Q: A lone tyrosine is the only aromatic residue in a mostly helical site on a DUF1311 domain-containing protein from Pseudomonas. This target reads: MMALSGFTNERIPIVYRKASLILCLSCLPFLSQAADYDIKKYCAKVSESVGGSAQIELGCRDLEADAKAEIPAKNASPKILKYCDQVAKSVGGSYQILGGCIDQELEAQAQLDK

The starting binder is a nanobody, numbered sequentially along its chain: QVQLVESGGGLVQAGGSLRLSCAASGFTSSNLIMAWYRQAPGKEREWVAAIYSSNSRTRYADSVKGRFTISRDNAKNTVYLQMNSLKPEDTAVYYCNVTEFLFSGTASEYWGQGTQVTVSA

Predicted complex (target, then binder):
């Protein structure tokens, strides 16, 4: 039996890697990736920009939730998503900004394809 | 130039109805919340109702729920407040309010001049 540095590591890393991969195979590969913004944090910041209003904060959250729900139907390419994610993150992560950016990029791409 | 033009206030008997209008123009963003607030003499301004640009979702203060209906005409960018079953406690100056959500990640808030609603017993 050959010991490496006072412990046996030959099976443990492989077994743990397989067990981890097996346990994670039930996780859907489309888990919220780049567009997992903190709506509560963003809308608190927006509300502060007008002097702190609970009604504005609540309305912001509703608009953000609505925009988030609309993102998949836009069918944006990975390139557009990556660019617009950067734009949305520049203001703290906003689905309204993400969705608006995607719409503008899709319109511009359509004009370029003419 | 943002402009808010309110109308429809007046004197009405308790149990009666009024419809307020607010014509809004000059916004650069389509992400708007249009709302009504009111202020009775000697009281703080209070929120009454709101309608959202994206899907016309509505919200109401508990004190008016079931009696007031907020709506809008998307083509005219005009918001309405239909007030039914009016009570003397509804007497106030009613203000149109618009919040514009900007690409900068901030908001701008605009107020009308107000319209008086008086509900007599």
């Amino acid at each position: 039996m050959m010991a490496l540095s006072g412990f046996t590591n030959e099976r443990i890393p492989i077994v743990y890697r397989k067990a981890s991969l097996i346990l994670c195979l039930s996780c859907l590969p489309f888990l919220s990736q780049a567009a997992d913004y903190d709506i509560k944090k963003y809308c608190a910041k927006v509300s502060e920009s007008v002097g702190g209003s609970a009604q504005i904060e609540l309305g912001c959250r509703d608009l953000e939730a609505d925009a988030k729900a609309e993102i998949p139907a836009k069918n944006a390419s990975p390139k557009i998503l990556k660019y617009c994610d950067q734009v949305a993150k520049s203001v703290g992560g906003s689905y309204q900004i993400l969705g608006g950016c995607i719409d503008q990029e899709l319109e511009a791409q359509a004009q370029l394809d003419k | 130039q943002v402009q808010l033009v309110e109308s429809g206030g007046g004197l009405v008997q308790a149990g009666g109805s009024l419809r307020l209008s607010c014509a809004a123009s000059g916004f650069t963003s389509s992400n708007l919340i249009m709302a009504w607030y009111r202020q009775a003499p000697g009281k703080e301004r209070e929120w009454v109702a709101a309608i959202y640009s994206s899907n016309s979702r509505t919200r109401y203060a508990d004190s008016v729920k079931g009696r007031f209906t907020i709506s809008r005409d998307n083509a005219k960018n005009t918001v309405y407040l239909q007030m039914n079953s009016l009570k003397p406690e509804d007497t106030a100056v009613y203000y149109c309010n618009v919040t514009e959500f900007l690409f900068s990640g901030t908001a701008s808030e605009y107020w009308g001049q107000g319209t008086q609603v008086t509900v007599s017993a």

How do they meet?

A: Every structure and binding effect here is computed, not measured. The binder's CDR2 faces the target's acidic D62 and D66, while CDR3 covers hydrophobic target residues including V46, I56 and L63.

Q: The first candidate changes G to L at position 105, where the CDR3 glycine grazes target Y42, V46 and V91. What happens?

A: It ranks lower than the start and has no reliably predicted pose. Leucine may be too bulky, or the loop may need glycine's backbone freedom.

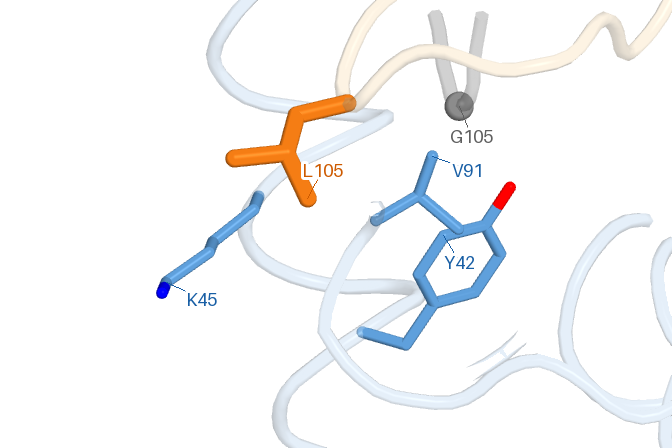
G to L at position 105, with the old residue gray, the new one orange, and target Y42, K45 and V91 blue. Dashes in these pictures mark polar contacts in a single prediction; the text follows the consensus of the predictions, so the two can differ.

Q: What about S to T at position 53, a CDR2 residue without lasting target contact?

A: The ranking hardly moves, so the incumbent, the best design so far, stays. Threonine finds no steady partner either, and binder F103 loses contact with target G100.

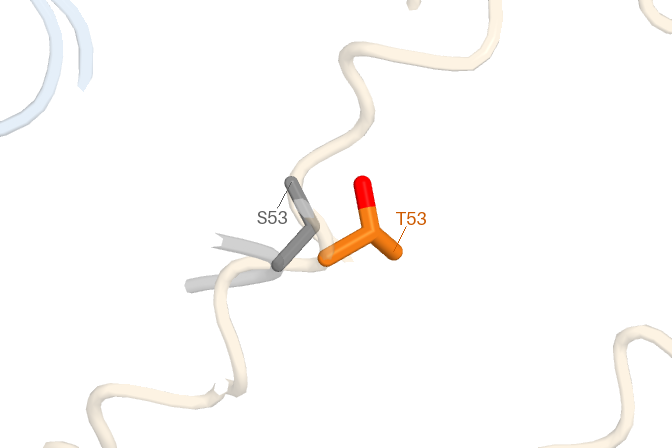
S to T at position 53, with no target residue near enough to draw.

Q: In CDR3, S104 brushes target V91. How does S to T at position 104 fare?

A: The modelled interface improves, making this the incumbent. Threonine touches V91 just as lightly, so contacts don't explain the gain; its branching might steady the loop.

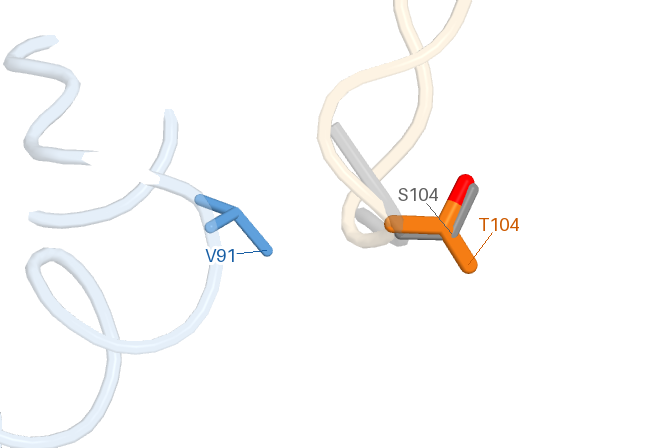
S to T at position 104, beside target V91.

Q: Its neighbor F103 rests against target I97. What comes of F to D at position 103?

A: The calculation favors it, and it is carried forward. Aspartate only skims target V91 and I97. Perhaps a polar group suits a partly exposed position better than a large ring.

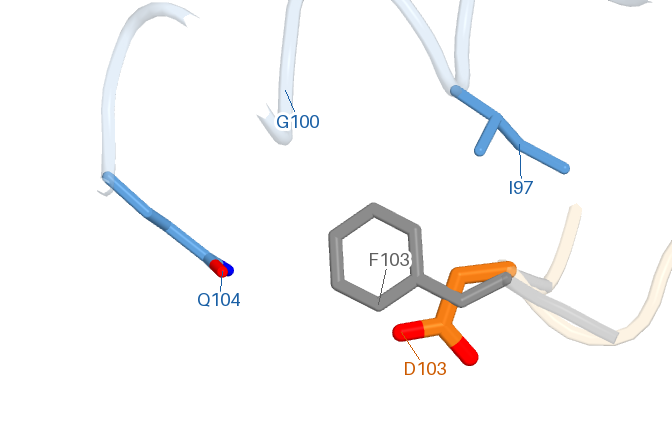
F to D at position 103, with target I97, G100 and Q104.

Q: And A to Y at position 107, where the CDR3 backbone hydrogen-bonds to target S49?

A: That candidate ranks far lower and cannot be placed with confidence. With the backbone so near the target, there is probably no room for a ring.

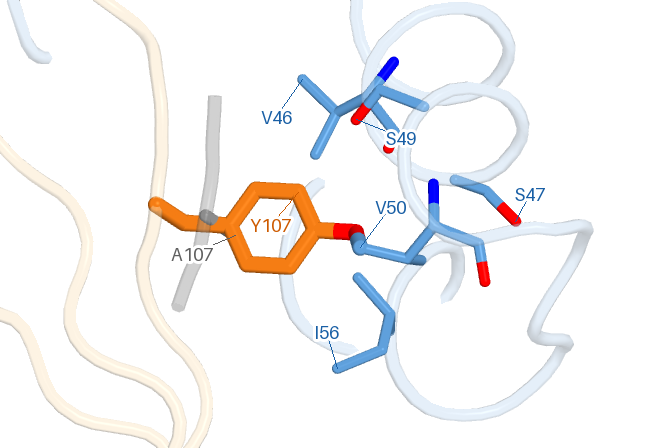
A to Y at position 107, with target V46, S49, V50 and I56.

Q: CDR2's R57 forms salt bridges with target D62 and D66. What does R to Y at position 57 do?

A: The modelled interface deteriorates sharply, leaving the pose uncertain. Neutral tyrosine presumably cannot stand in for a positive charge between two carboxylates.

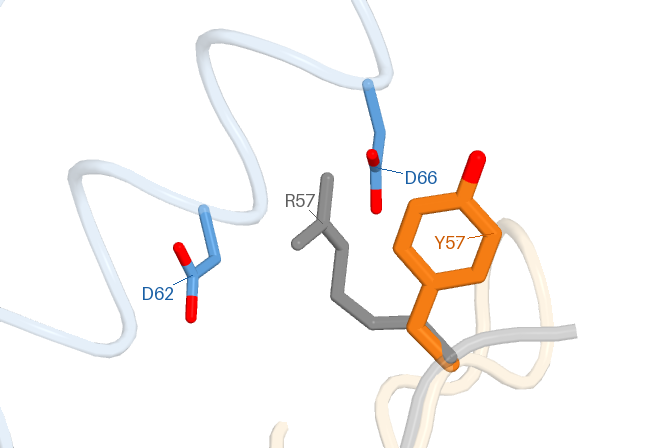
R to Y at position 57, laid onto the earlier design's pose beside target D62 and D66.

Q: How about N to K at position 31, where the CDR1 asparagine lies against target Q96?

A: The calculation disfavors it. Lysine keeps only a glancing contact with Q96, suggesting that a short, neutral side chain fits better.

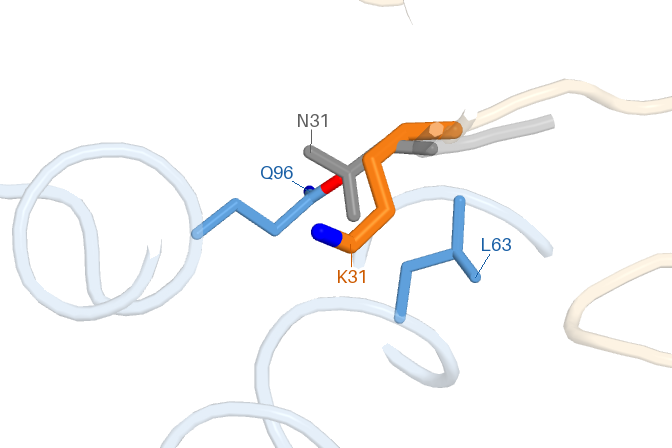
N to K at position 31, with target L63 and Q96.

Q: Back at the arginine bridging target D62 and D66, what about R to K at position 57?

A: It ranks lower than the incumbent. Lysine keeps the D66 salt bridge but loses D62. Charge seems to do part of the job, while arginine's broad guanidinium group can span both acids.

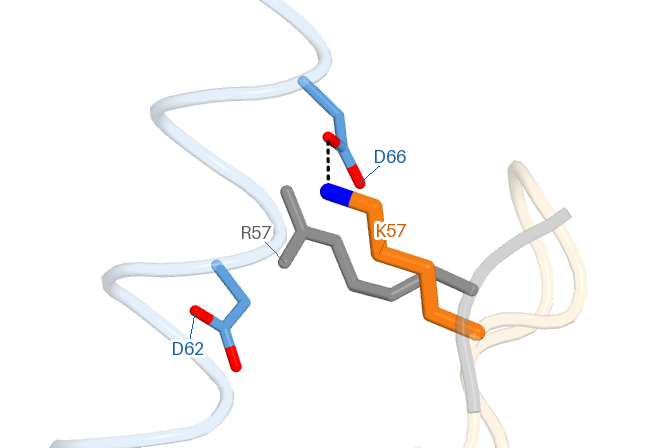
R to K at position 57, with target D62 and D66.

Q: Binder R59, also in CDR2, forms a salt bridge with target D62. What follows from R to I at position 59?

A: It is strongly disfavored by the calculation, and no dependable pose emerges. The likely cost is removing a charged partner from D62.

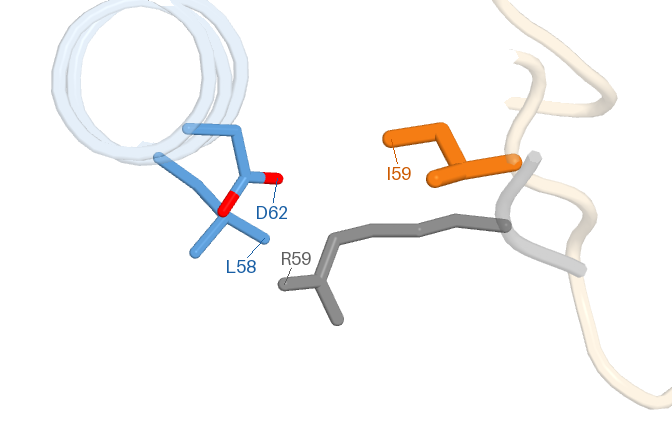
R to I at position 59, with target L58 and D62.

Q: In CDR3, E109 sits against target I56. How does E to W at position 109 compare?

A: It ranks far lower. Yet tryptophan contacts target V50, S53 and I56, and binder N55 gains a hydrogen bond to target D66. These contacts don't explain the drop, though added bulk or lost charge might.

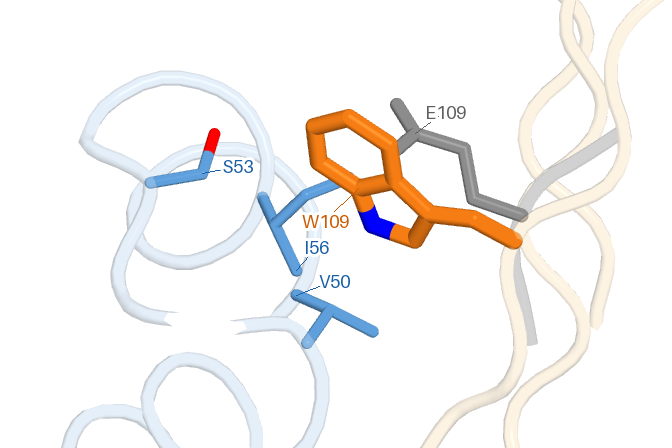
E to W at position 109, with target V50, S53 and I56.

Q: Binder G105 now lightly touches target Y42, V46, V91 and I97. What about G to Y at position 105?

A: The modelled interface deteriorates greatly, and the binder's placement is uncertain. As with leucine, a large side chain may disturb this part of the loop.

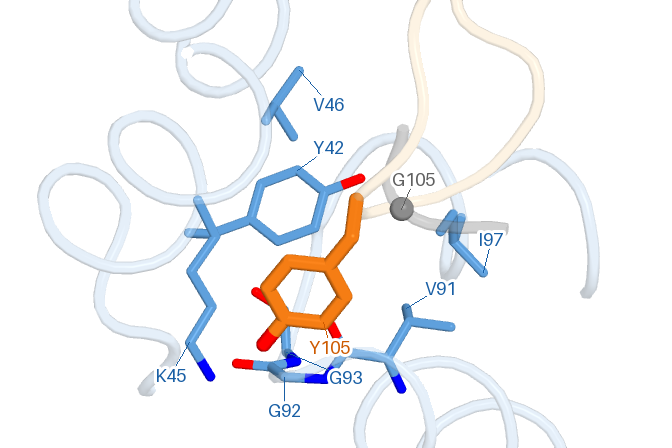
G to Y at position 105, laid onto the earlier design's pose near target Y42, K45, V46, V91 and I97.

Q: And T to L at position 106, where the CDR3 threonine leans on target S49?

A: The calculation heavily disfavors it, giving no trustworthy pose. Compact, polar threonine plausibly suits that small serine better than a longer hydrocarbon does.

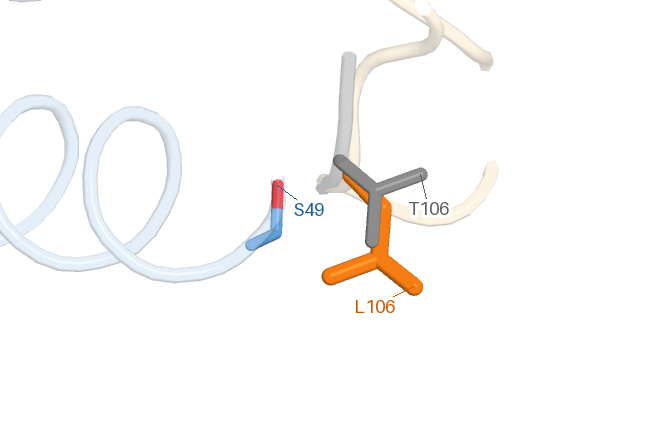
T to L at position 106, beside target S49.

Q: CDR2's Y52 hydrogen-bonds to target D62 and lies against both D62 and L63. What happens with Y to T at position 52?

A: This candidate ranks far higher and becomes the incumbent. Threonine keeps L63 and gives up D62, while binder N55 gains contact and a hydrogen bond with target D66. Binder I33 shifts from target L63 to I56, binder R57 loses its D62 salt bridge, and binder F101 loses I56. Removing the ring may let CDR2 settle more comfortably against the helix.

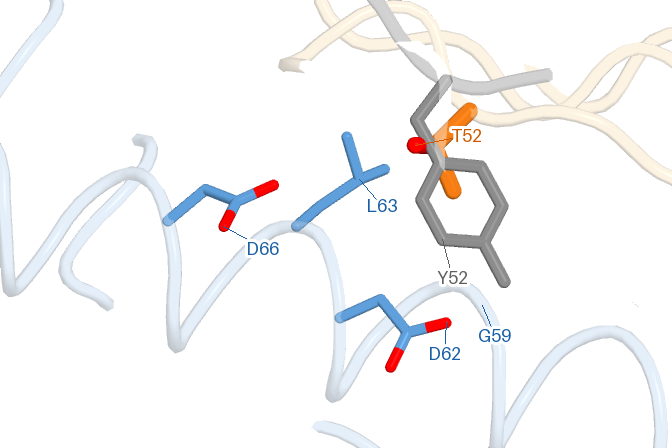
Y to T at position 52, with target G59, D62, L63 and D66.

Q: F101 in CDR3 nestles among target V46, C60 and L63. What does F to W at position 101 bring?

A: The modelled interface deteriorates badly. Tryptophan keeps those contacts, reaches target Q96 and hydrogen-bonds to target Y42. Elsewhere, binder I33 regains L63 and framework Y37 engages target Q55, but binder A107 loses target V50. The larger ring may shift the binder out of a snug fit.

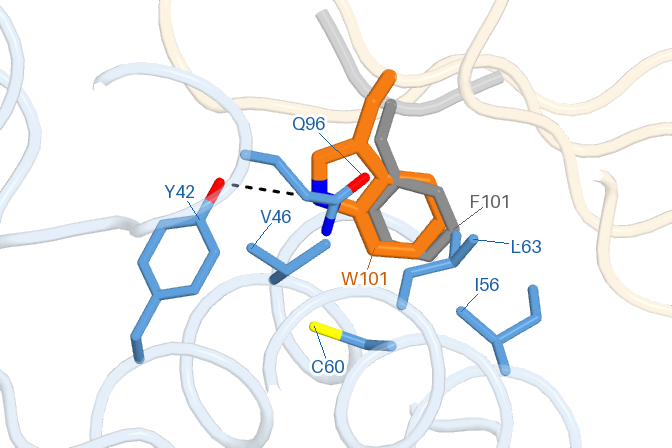
F to W at position 101, with target Y42, V46, C60, L63 and Q96.

Q: What of N to R at position 55, where the CDR2 asparagine touches and hydrogen-bonds to target D66?

A: It ranks about level, and the incumbent stays. Arginine forms salt bridges with target D66 and E70, but the cost of desolvating and ordering it may cancel their benefit.

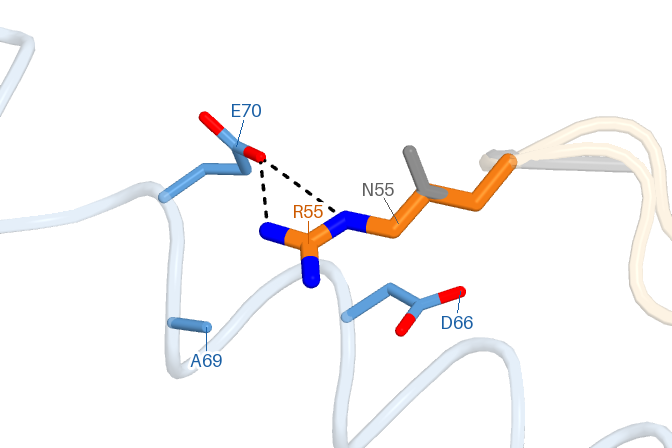
N to R at position 55, with target D66, A69 and E70.

Q: Binder S53 now grazes target L63. How does S to T at position 53 do in this setting?

A: Again the calculation has no real preference, so serine remains. Threonine also only grazes L63, probably too lightly for an extra methyl group to matter.

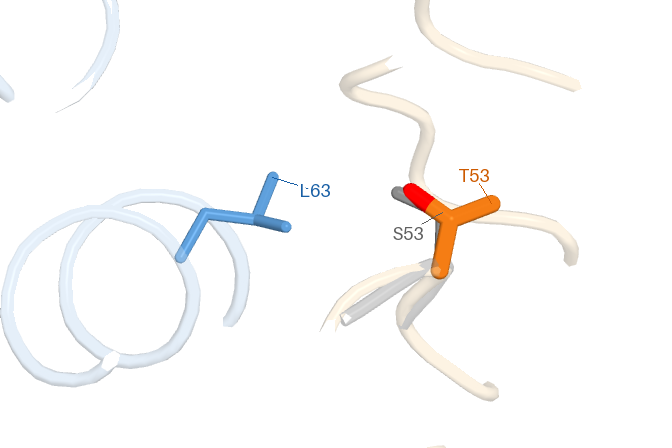
S to T at position 53, beside target L63.

Q: And T to V at position 104, where the binder's threonine skims target V91?

A: The ranking is essentially unchanged, and threonine is kept. Valine skims V91 too. Binder Y37 gains a hydrogen bond to target Q55, while binder A107 loses its links to target S49 and V50. Since valine matches threonine and serine trails it, branching may matter more than the hydroxyl.

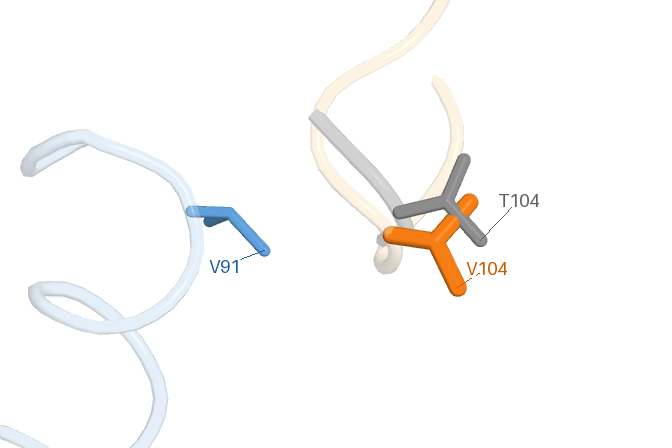
T to V at position 104, beside target V91.

Q: Returning to the CDR1 asparagine against target Q96, what about N to S at position 31?

A: It is neither favored nor disfavored, so the incumbent holds. Serine hydrogen-bonds to Q96, and binder Y37 gains contact and a hydrogen bond with target Q55. Either small polar residue seems adequate.

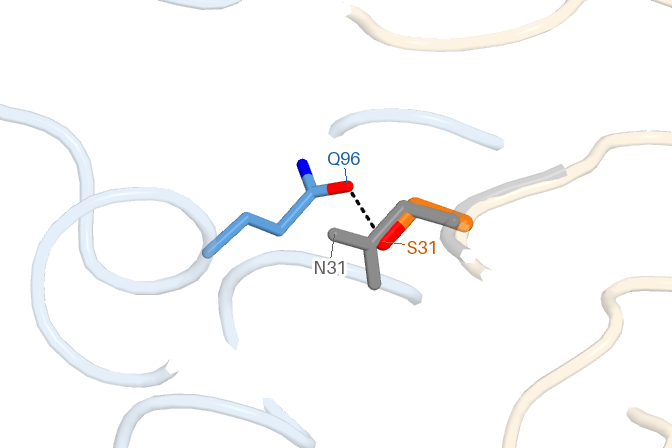
N to S at position 31, beside target Q96.

Q: Binder G105 now brushes target K45 as well as Y42, V46, V91 and I97. How does G to Y at position 105 fare on this incumbent?

A: Once more it ranks far lower. This time tyrosine has a defined place against target Y42, K45, V91 and G92. Binder Y37 and T106 gain contacts with target Q55 and S49 respectively, but binder R57 sits less closely against target D66 and binder A107 loses target V50. Making room for the ring probably strains the loop or displaces the binder.

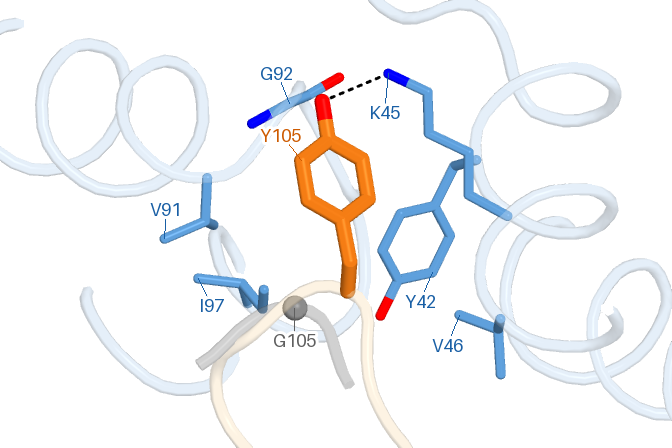
G to Y at position 105, with target Y42, K45, V91 and G92.

Q: Which design comes out best overall?

A: The one carrying three replacements: S to T at position 104, F to D at position 103 and Y to T at position 52. It ranks far higher than the start, and its interface is predicted with confidence. Its sequence is: QVQLVESGGGLVQAGGSLRLSCAASGFTSSNLIMAWYRQAPGKEREWVAAITSSNSRTRYADSVKGRFTISRDNAKNTVYLQMNSLKPEDTAVYYCNVTEFLDTGTASEYWGQGTQVTVSA

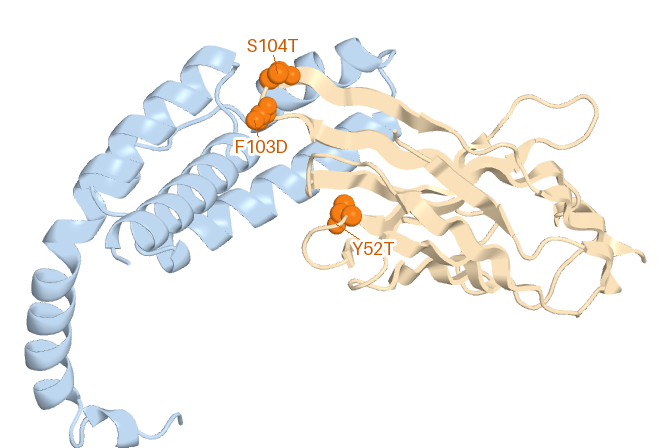
The whole final complex, with the target pale blue, the binder pale orange and the side chains that differ from the start as orange spheres.

Q: What does this target want from a binder?

A: The predictions favor arginines at binder positions 57 and 59 facing target D66 and D62, with binder S54 and N55 hydrogen-bonding to D66. They favor phenylalanine over tryptophan at binder position 101, against target V46, C60 and L63. Binder I33, W47 and T99 add contacts around target Q55 and I56, though no replacement tests them.

Around that core, the calculation prefers compact binder residues: threonine at 52 and 106, a small polar residue at 31, aspartate at 103, threonine or valine at 104, glycine at 105 and alanine at 107. It disfavors giving up either arginine, placing lysine at 31, or putting bulkier residues at 101, 105, 106, 107 or 109, even where they add contacts.